The surface our binder covered was mostly strand, with a few loops alongside, and it mixed exposed hydrophobic side chains with acidic and polar ones. It belonged to a DUF5666 domain-containing protein from Prauserella, and we may have been looking at just one domain.

Here is the target: MGFLGRLFGNKASAQPAGPAGVTRAGAEVIRVEDTHVISGVGVTVTGPLTLPVHVGENLDVSQDGKQRSLRVTGILVDQQQVDSAVPGTKVAMMLSSPQLGTI

And here is the starting binder, an antibody Fv: VH: QVQLKESGPGLVAPSQSLSITCTVSGFSLTKYNIHWVRQPPGKGLEWLGMMTAGGNTYYNSALKSRLSISKDNSKSQVFLKMNSLQTDDTAMYYCASSRPAMLGTPEYWGQGTSVTVSS VL: DIVMTQSPSSLAMSVGQKVTMNCKSSQSLLFSILGVDLLAWYQQKPGQSPKLLIYFASYRYSGVPDRFIGSGSGTDFTLTISSVEAEDLADYFCQQNLEPPHTFGGGTKVEIK

Structure prediction before any mutation:
Amino acid sequence: MGFLGRLFGNKASAQPAGPAGVTRAGAEVIRVEDTHVISGVGVTVTGPLTLPVHVGENLDVSQDGKQRSLRVTGILVDQQQVDSAVPGTKVAMMLSSPQLGTI
Amino acid sequence: QVQLKESGPGLVAPSQSLSITCTVSGFSLTKYNIHWVRQPPGKGLEWLGMMTAGGNTYYNSALKSRLSISKDNSKSQVFLKMNSLQTDDTAMYYCASSRPAMLGTPEYWGQGTSVTVSS
Amino acid sequence: DIVMTQSPSSLAMSVGQKVTMNCKSSQSLLFSILGVDLLAWYQQKPGQSPKLLIYFASYRYSGVPDRFIGSGSGTDFTLTISSVEAEDLADYFCQQNLEPPHTFGGGTKVEIK
């Protein structure tokens, strides 16, 4: 959680410094159109999915050559929460540290 | 650069319909949500409704029967229609954009267009 | 619908004084998925459109001076101007963005005496 502020900017910054990609085992999951870093909490990424996603899974988030595993804590389709979404769906996907979501 | 501009009729007679156009530039209507907000003279802000990037609409509960929001993505325009106008519909009408990544928070606002409902 | 109540309705302060205004919601604004409150504050100067100051209750929007401080959680929120400036003459509105309709508070008018 603390690294999200350092990786994507601090709490006082609204400018997205967002991830270059979100992948599962090297395969693109979402074509990232926009990001928003919530310092101390996580990151929201938006765009059309290229692979299916589920709440609770871990995805690799990359920026500036650094990669971190983050958990999908939520998925919104047109402001409505869903448990999963299929490729082609435009989503807002929320990602945070898996510390609380680890088995 | 993100810009929004409202265009409306200025003066409307009671019982008639209002049509206002929000023209946007610097972003795509397929990626951003558009809110409609009004402000009667000397009063506060009233949320009227929203057109989502995906084409869904949400309306103010009290005004829902009189409101319609539509858009034309290719023209970068969002349209507000309000039926059965009365004098208390006199207000400044604004459109504002929000990014889904900011969970629906209105971020950029137009300058507004004044609508007076008078006989 | 979530009702938003602001207080006071107006206040007057001298330059350099601390301004505090409150916003109360009829139900919690906590977005549990992220643990943030979906409350925004806007500044509207005379004759102008609203301008976003604070989002998610406590995050300053880009370009907003450090003197604007958002705080609170759940149903009780505060906007503080730590040392008010002459250009802070405006109406201030809170808004909830948890669910449609995205309701506003009635506003607080800040005057500089």

Every structure and binding effect I describe was computed, not measured. H: and L: mark the binder's heavy and light chains, numbered sequentially rather than by an antibody scheme, and residues without a prefix are the target's. Each design was made from the best so far, which I call the parent sequence.

At the start, CDR-H1 lay against E33, CDR-H2 against D78 to Q80, and CDR-H3 along D34 to H36. CDR-L1 covered a hydrophobic patch including V41, L76 and M94, while CDR-L2 met K11, I38 and S39.

We began with H:G104N + L:Y59R, which was predicted to bind more weakly than the parent sequence. In CDR-L2, L:Y59 had rested against K11, I38 and S39 and hydrogen-bonded to the S39 backbone. The binder now adopted another pose, with the arginine over at D78 and Q79 and the new CDR-H3 asparagine bonding to the S39 backbone. Losing the ring may have removed an anchor, though either swap could have moved the binder.

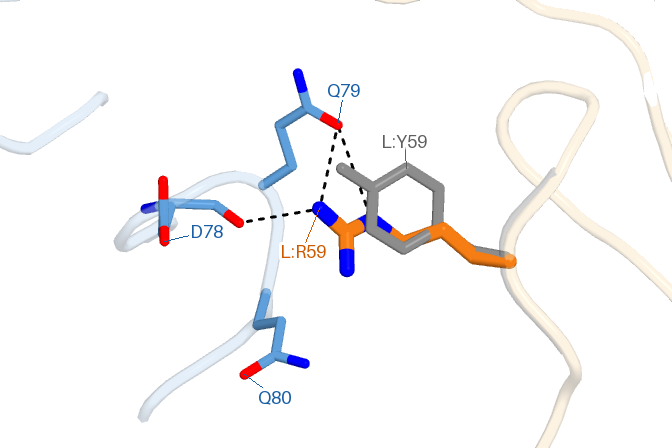
L:Y59R near D78, Q79 and Q80, with the old binder laid onto the new pose; in close-ups the old side chain is gray, the new one orange and target residues blue. Each close-up shows one of several predicted models, with close polar atoms joined by dashes; some don't hold up in repeat predictions, and the text doesn't count them.

When H:T30G + L:R60D was introduced, predicted binding was essentially unchanged, and we kept the parent sequence. H:T30 had only grazed K90, and the glycine reached it with a backbone hydrogen bond. L:R60 had brushed K11 and A12, while the aspartate made no lasting contact, and L:V36 slipped off V41. Both swapped positions seemed peripheral.

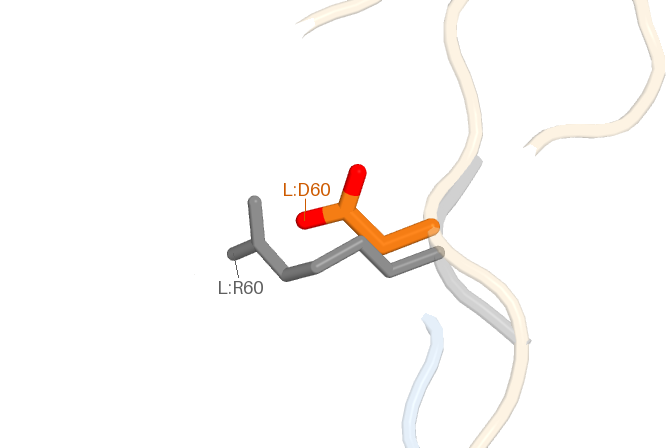
L:R60D, with no target residue close enough to draw.

Modelled binding by the H:T52P + H:L103D variant trailed the parent sequence badly. H:T52 had sat against D78, and H:L103 at the edge of L76 and M94. No reliable pose emerged, so I can only suggest that proline distorted CDR-H2, or that a charge was unwelcome beside that hydrophobic patch.

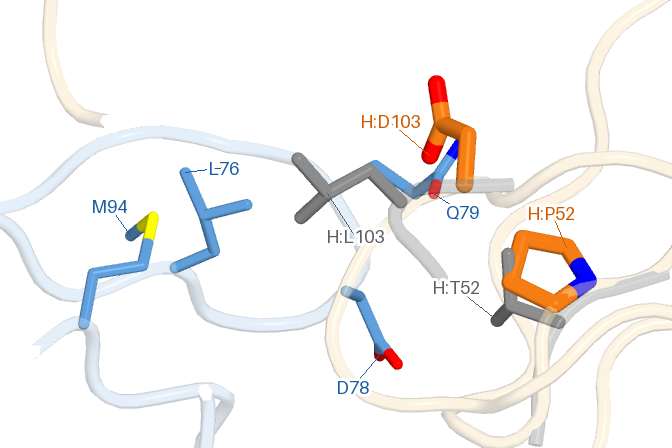
H:L103D and H:T52P laid onto the earlier design's pose, with L76, D78, Q79 and M94.

H:K31R + L:V36I produced tighter predicted binding and became the parent sequence. In CDR-H1, lysine had simply leaned on E33, whereas arginine added a salt bridge, a pairing that suits its broad, charged tip. In CDR-L1, valine had packed against V41, and isoleucine only skimmed I38 and V41 in this model. The salt bridge was the likelier explanation, but the swaps were never separated.

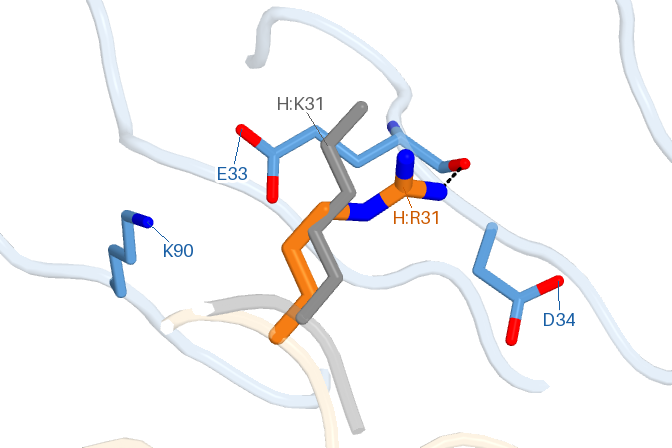
H:K31R with E33, D34 and K90.

A look at H:R99H + L:F56Y suggested a large loss of predicted binding. From CDR-H3, H:R99 had formed a salt bridge with D34 and hydrogen bonds to H36 and the T35 backbone. Histidine, shorter and mostly neutral, reached only D34, while L:Y56 stayed on I38 as phenylalanine had. The pose shifted, H:A101 left D34 and T35, and L:Y55 lost its bond to H36. New contacts, including a salt bridge from H:R31 to D34, apparently could not compensate.

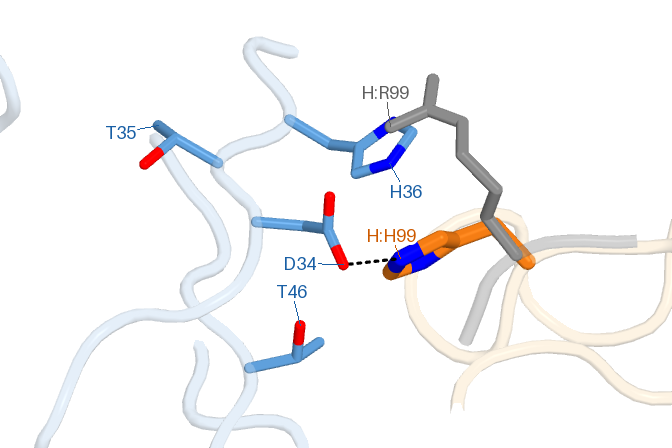
H:R99H with D34, T35, H36 and T46.

The calculations placed H:T57A + L:I33M above the parent sequence, so we carried both forward. H:57 had no lasting target contact as either residue. In CDR-L1, isoleucine had touched T73, Q81 and M94. Methionine lay across G74, L76, Q81 and M94, with its backbone hydrogen-bonded to T73, and H:A101 and H:L103 both picked up T44. A longer, flexible side chain plausibly fitted this patch better, although an indirect effect of the alanine remained possible.

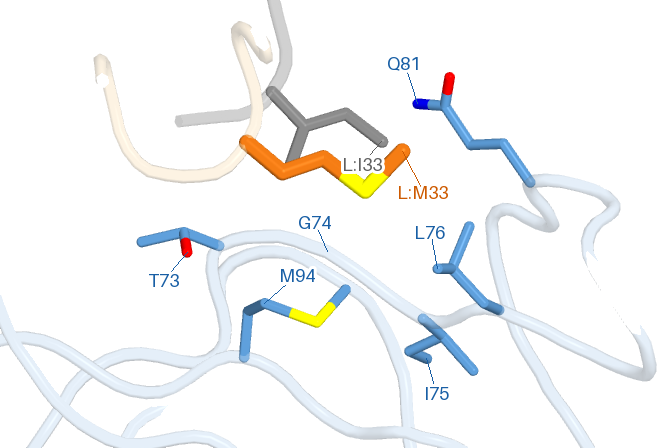
L:I33M with T73, G74, I75, L76, Q81 and M94.

Next came H:Y58D + L:S62P, predicted to be far weaker than the parent sequence. H:Y58 had packed against Q79, and L:S62 had only just reached S13. Neither replacement held a contact, and the binder sat in a different pose. Trading a ring for an acid near D78 could have been costly, as could the proline's constraint on the backbone.

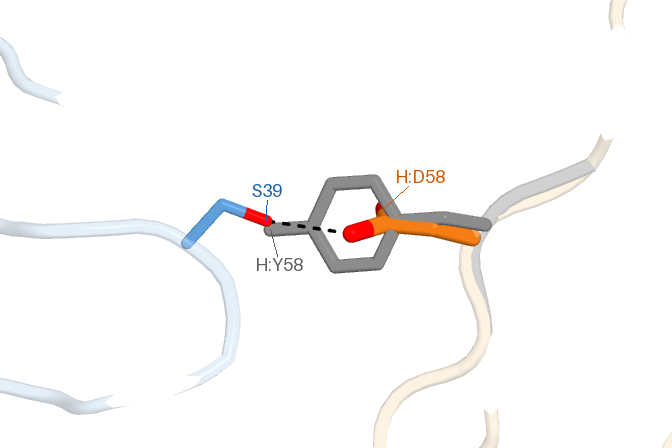
H:Y58D with S39, the old binder laid onto the new pose.

With H:R31Y + L:S58T introduced, predicted binding was weakened. Tyrosine gave up the E33 salt bridge for packing and hydrogen bonds at D34 and T46, and L:58 lost its faint touch on K11. H:N33 gained a bond to Q79, but CDR-H3 lost its T44 contacts and the bond from H:R99 to H36. I took this as a hint that neutral hydrogen bonds were a poor substitute for the charge pair.

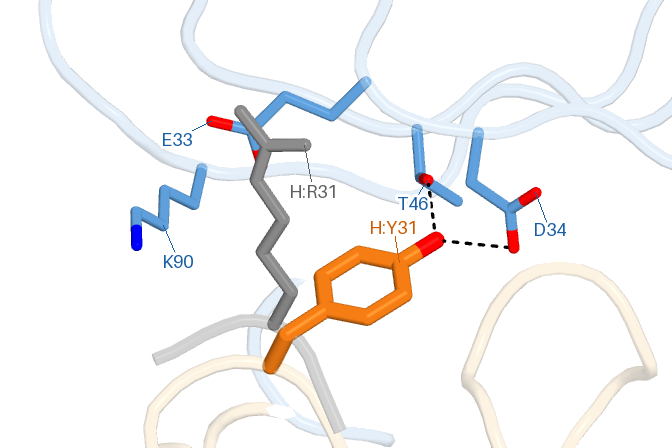
H:R31Y with E33, D34, T46 and K90.

Computed binding by H:R99Y + L:S58D fell far behind the parent sequence, with no dependable pose to inspect. L:S58 had hardly engaged K11, whereas H:R99 had tied together D34, T35 and H36. Tyrosine cannot form that salt bridge, so suspicion again fell on losing the arginine.

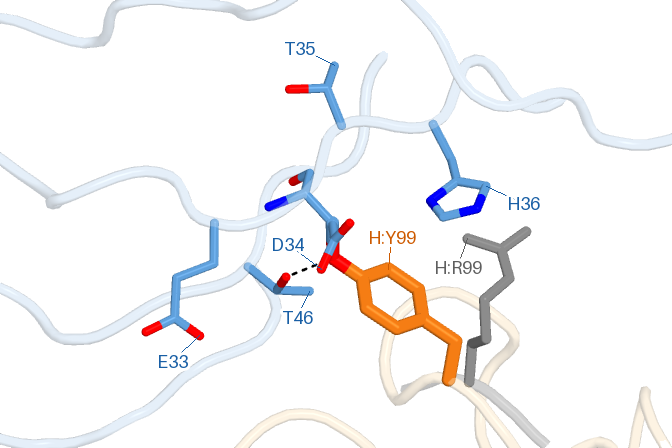
H:R99Y with E33, D34, T35, H36 and T46.

H:A53E + H:G54N produced much looser predicted binding. These small CDR-H2 residues had sat just within reach of D78. In a shifted pose, the glutamate formed a salt bridge with R71 and both newcomers hydrogen-bonded to S96, but H:R99 let go of T35 and H36, and H:A101 of D34. Perhaps the acid was repelled by D78, and the new bonds came at the expense of more useful ones.

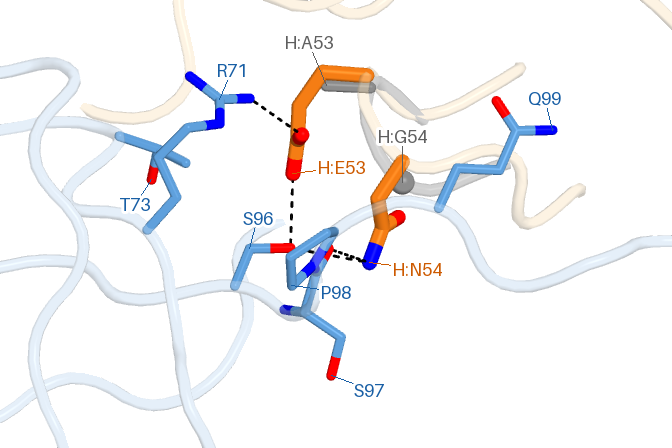
H:G54N and H:A53E with R71, T73 and S96 to Q99, the old binder laid onto the new pose.

Our check of L:F31W + L:I36Y indicated serious harm to predicted binding. Phenylalanine had rested on M94 and isoleucine on V41. Tryptophan now also reached G74, L76 and Q81, and tyrosine added I38. Yet the pose shifted and CDR-H3 lost contacts with D34 and T44. The extra bulk in CDR-L1 may have levered the binder out of position.

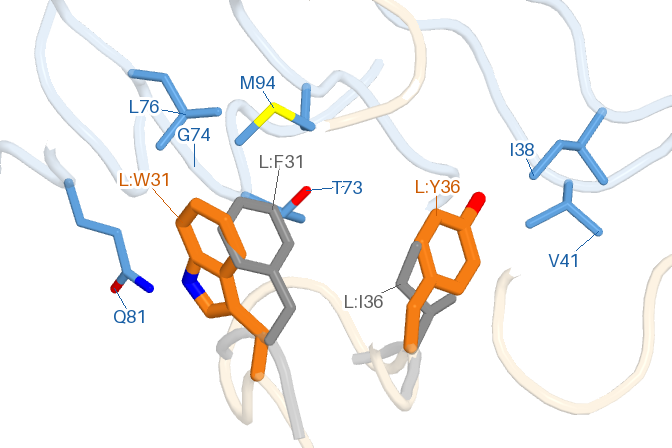
L:F31W and L:I36Y with I38, V41, T73, G74, L76, Q81 and M94, the old binder laid onto the new pose.

The predictions put H:R31D + L:M33I far below the parent sequence. The aspartate found a salt bridge with K90, but it placed a negative charge beside E33, where arginine had been complementary. Going back to isoleucine gave up G74, L76 and the backbone bond to T73. The pose moved, and CDR-H3 lost contacts with H36 and T44. Both swaps may well have contributed.

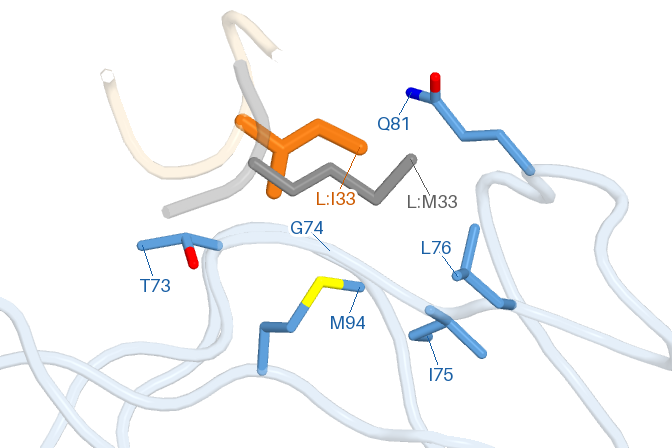
L:M33I with T73, G74, I75, L76, Q81 and M94.

H:G54A + H:Y58F, set against the parent sequence, was equivalent in predicted binding and was not kept. Alanine packed against D78, which glycine had scarcely reached, and phenylalanine lay on Q79 as tyrosine had. That suggested the hydroxyl was dispensable. The T44 contacts disappeared here too, so their loss alone probably did not explain the earlier setbacks.

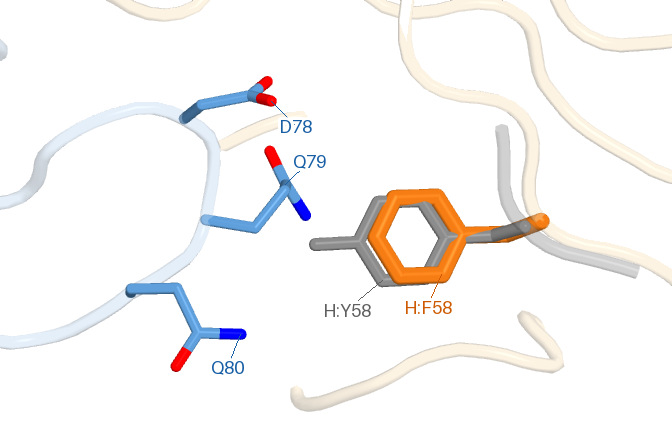
H:Y58F with D78, Q79 and Q80.

When L:F56W + L:Y59L went in, modelled binding was greatly weakened. Tryptophan kept I38 and added H36, but leucine held none of the tyrosine's contacts with K11, I38 and S39. H:R99 also lost its bonds to T35 and H36, and H:L103 left T44. The missing tyrosine was one likely cause, and crowding at H36 by the larger ring was another.

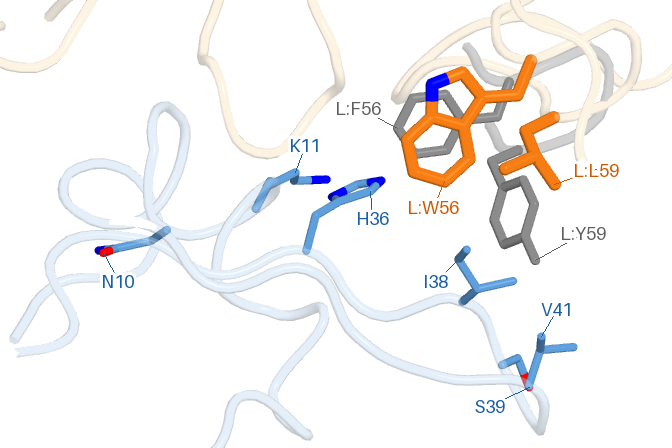
L:Y59L and L:F56W with N10, K11, H36, I38, S39 and V41.

Predicted binding by H:L103P + L:F56L lagged far behind the parent sequence. H:L103 had rested on T44 and L:F56 on I38, and without a trustworthy pose the contacts could not explain the result. Proline may have bent CDR-H3, or leucine may have covered I38 less well than a ring.

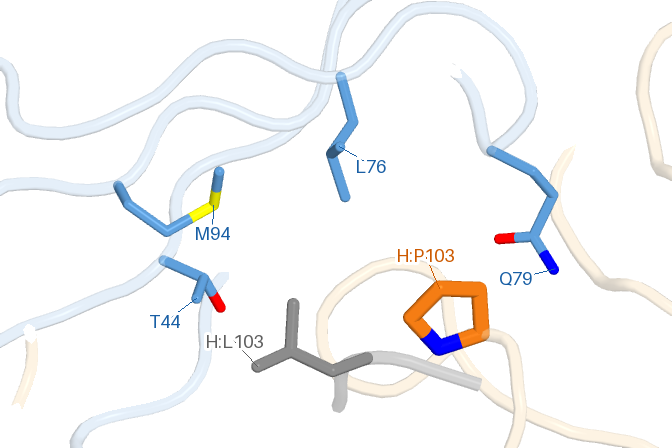
H:L103P laid onto the earlier design's pose, with T44, L76, Q79 and M94.

The best design overall therefore carried H:K31R + H:T57A + L:I33M + L:V36I. It had a confidently modelled interface and was predicted to bind far better than the start.

Here is its sequence: VH: QVQLKESGPGLVAPSQSLSITCTVSGFSLTRYNIHWVRQPPGKGLEWLGMMTAGGNAYYNSALKSRLSISKDNSKSQVFLKMNSLQTDDTAMYYCASSRPAMLGTPEYWGQGTSVTVSS VL: DIVMTQSPSSLAMSVGQKVTMNCKSSQSLLFSMLGIDLLAWYQQKPGQSPKLLIYFASYRYSGVPDRFIGSGSGTDFTLTISSVEAEDLADYFCQQNLEPPHTFGGGTKVEIK

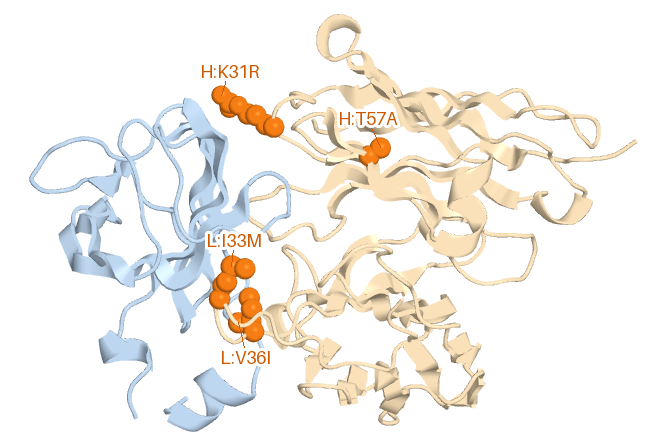
The final complex, with the target pale blue, the binder pale orange and side chains that differ from the start as orange spheres.

So what did this target want? Since the swaps came in pairs, these lessons are inferences. The predictions favored arginines facing the acidic strand, H:R31 at E33 and H:R99 at D34, T35 and H36. Over the hydrophobic patch they favored nonpolar side chains of moderate size: flexible L:M33 across G74, L76 and M94, with L:F31, L:L34 and L:I36 covering M94 and V41. They also favored rings, with L:F56 on I38, L:Y59 at K11 to S39, and tyrosine or phenylalanine at H:58 on Q79. Small residues suited H:53 and H:54 beside D78.

The predictions went against acids near E33, D78 or the hydrophobic patch, prolines in the contacting loops, and bigger rings at L:31, L:36 and L:56. Above all, new contacts did not pay when they came with a loosening of CDR-H3's hold on D34 to H36.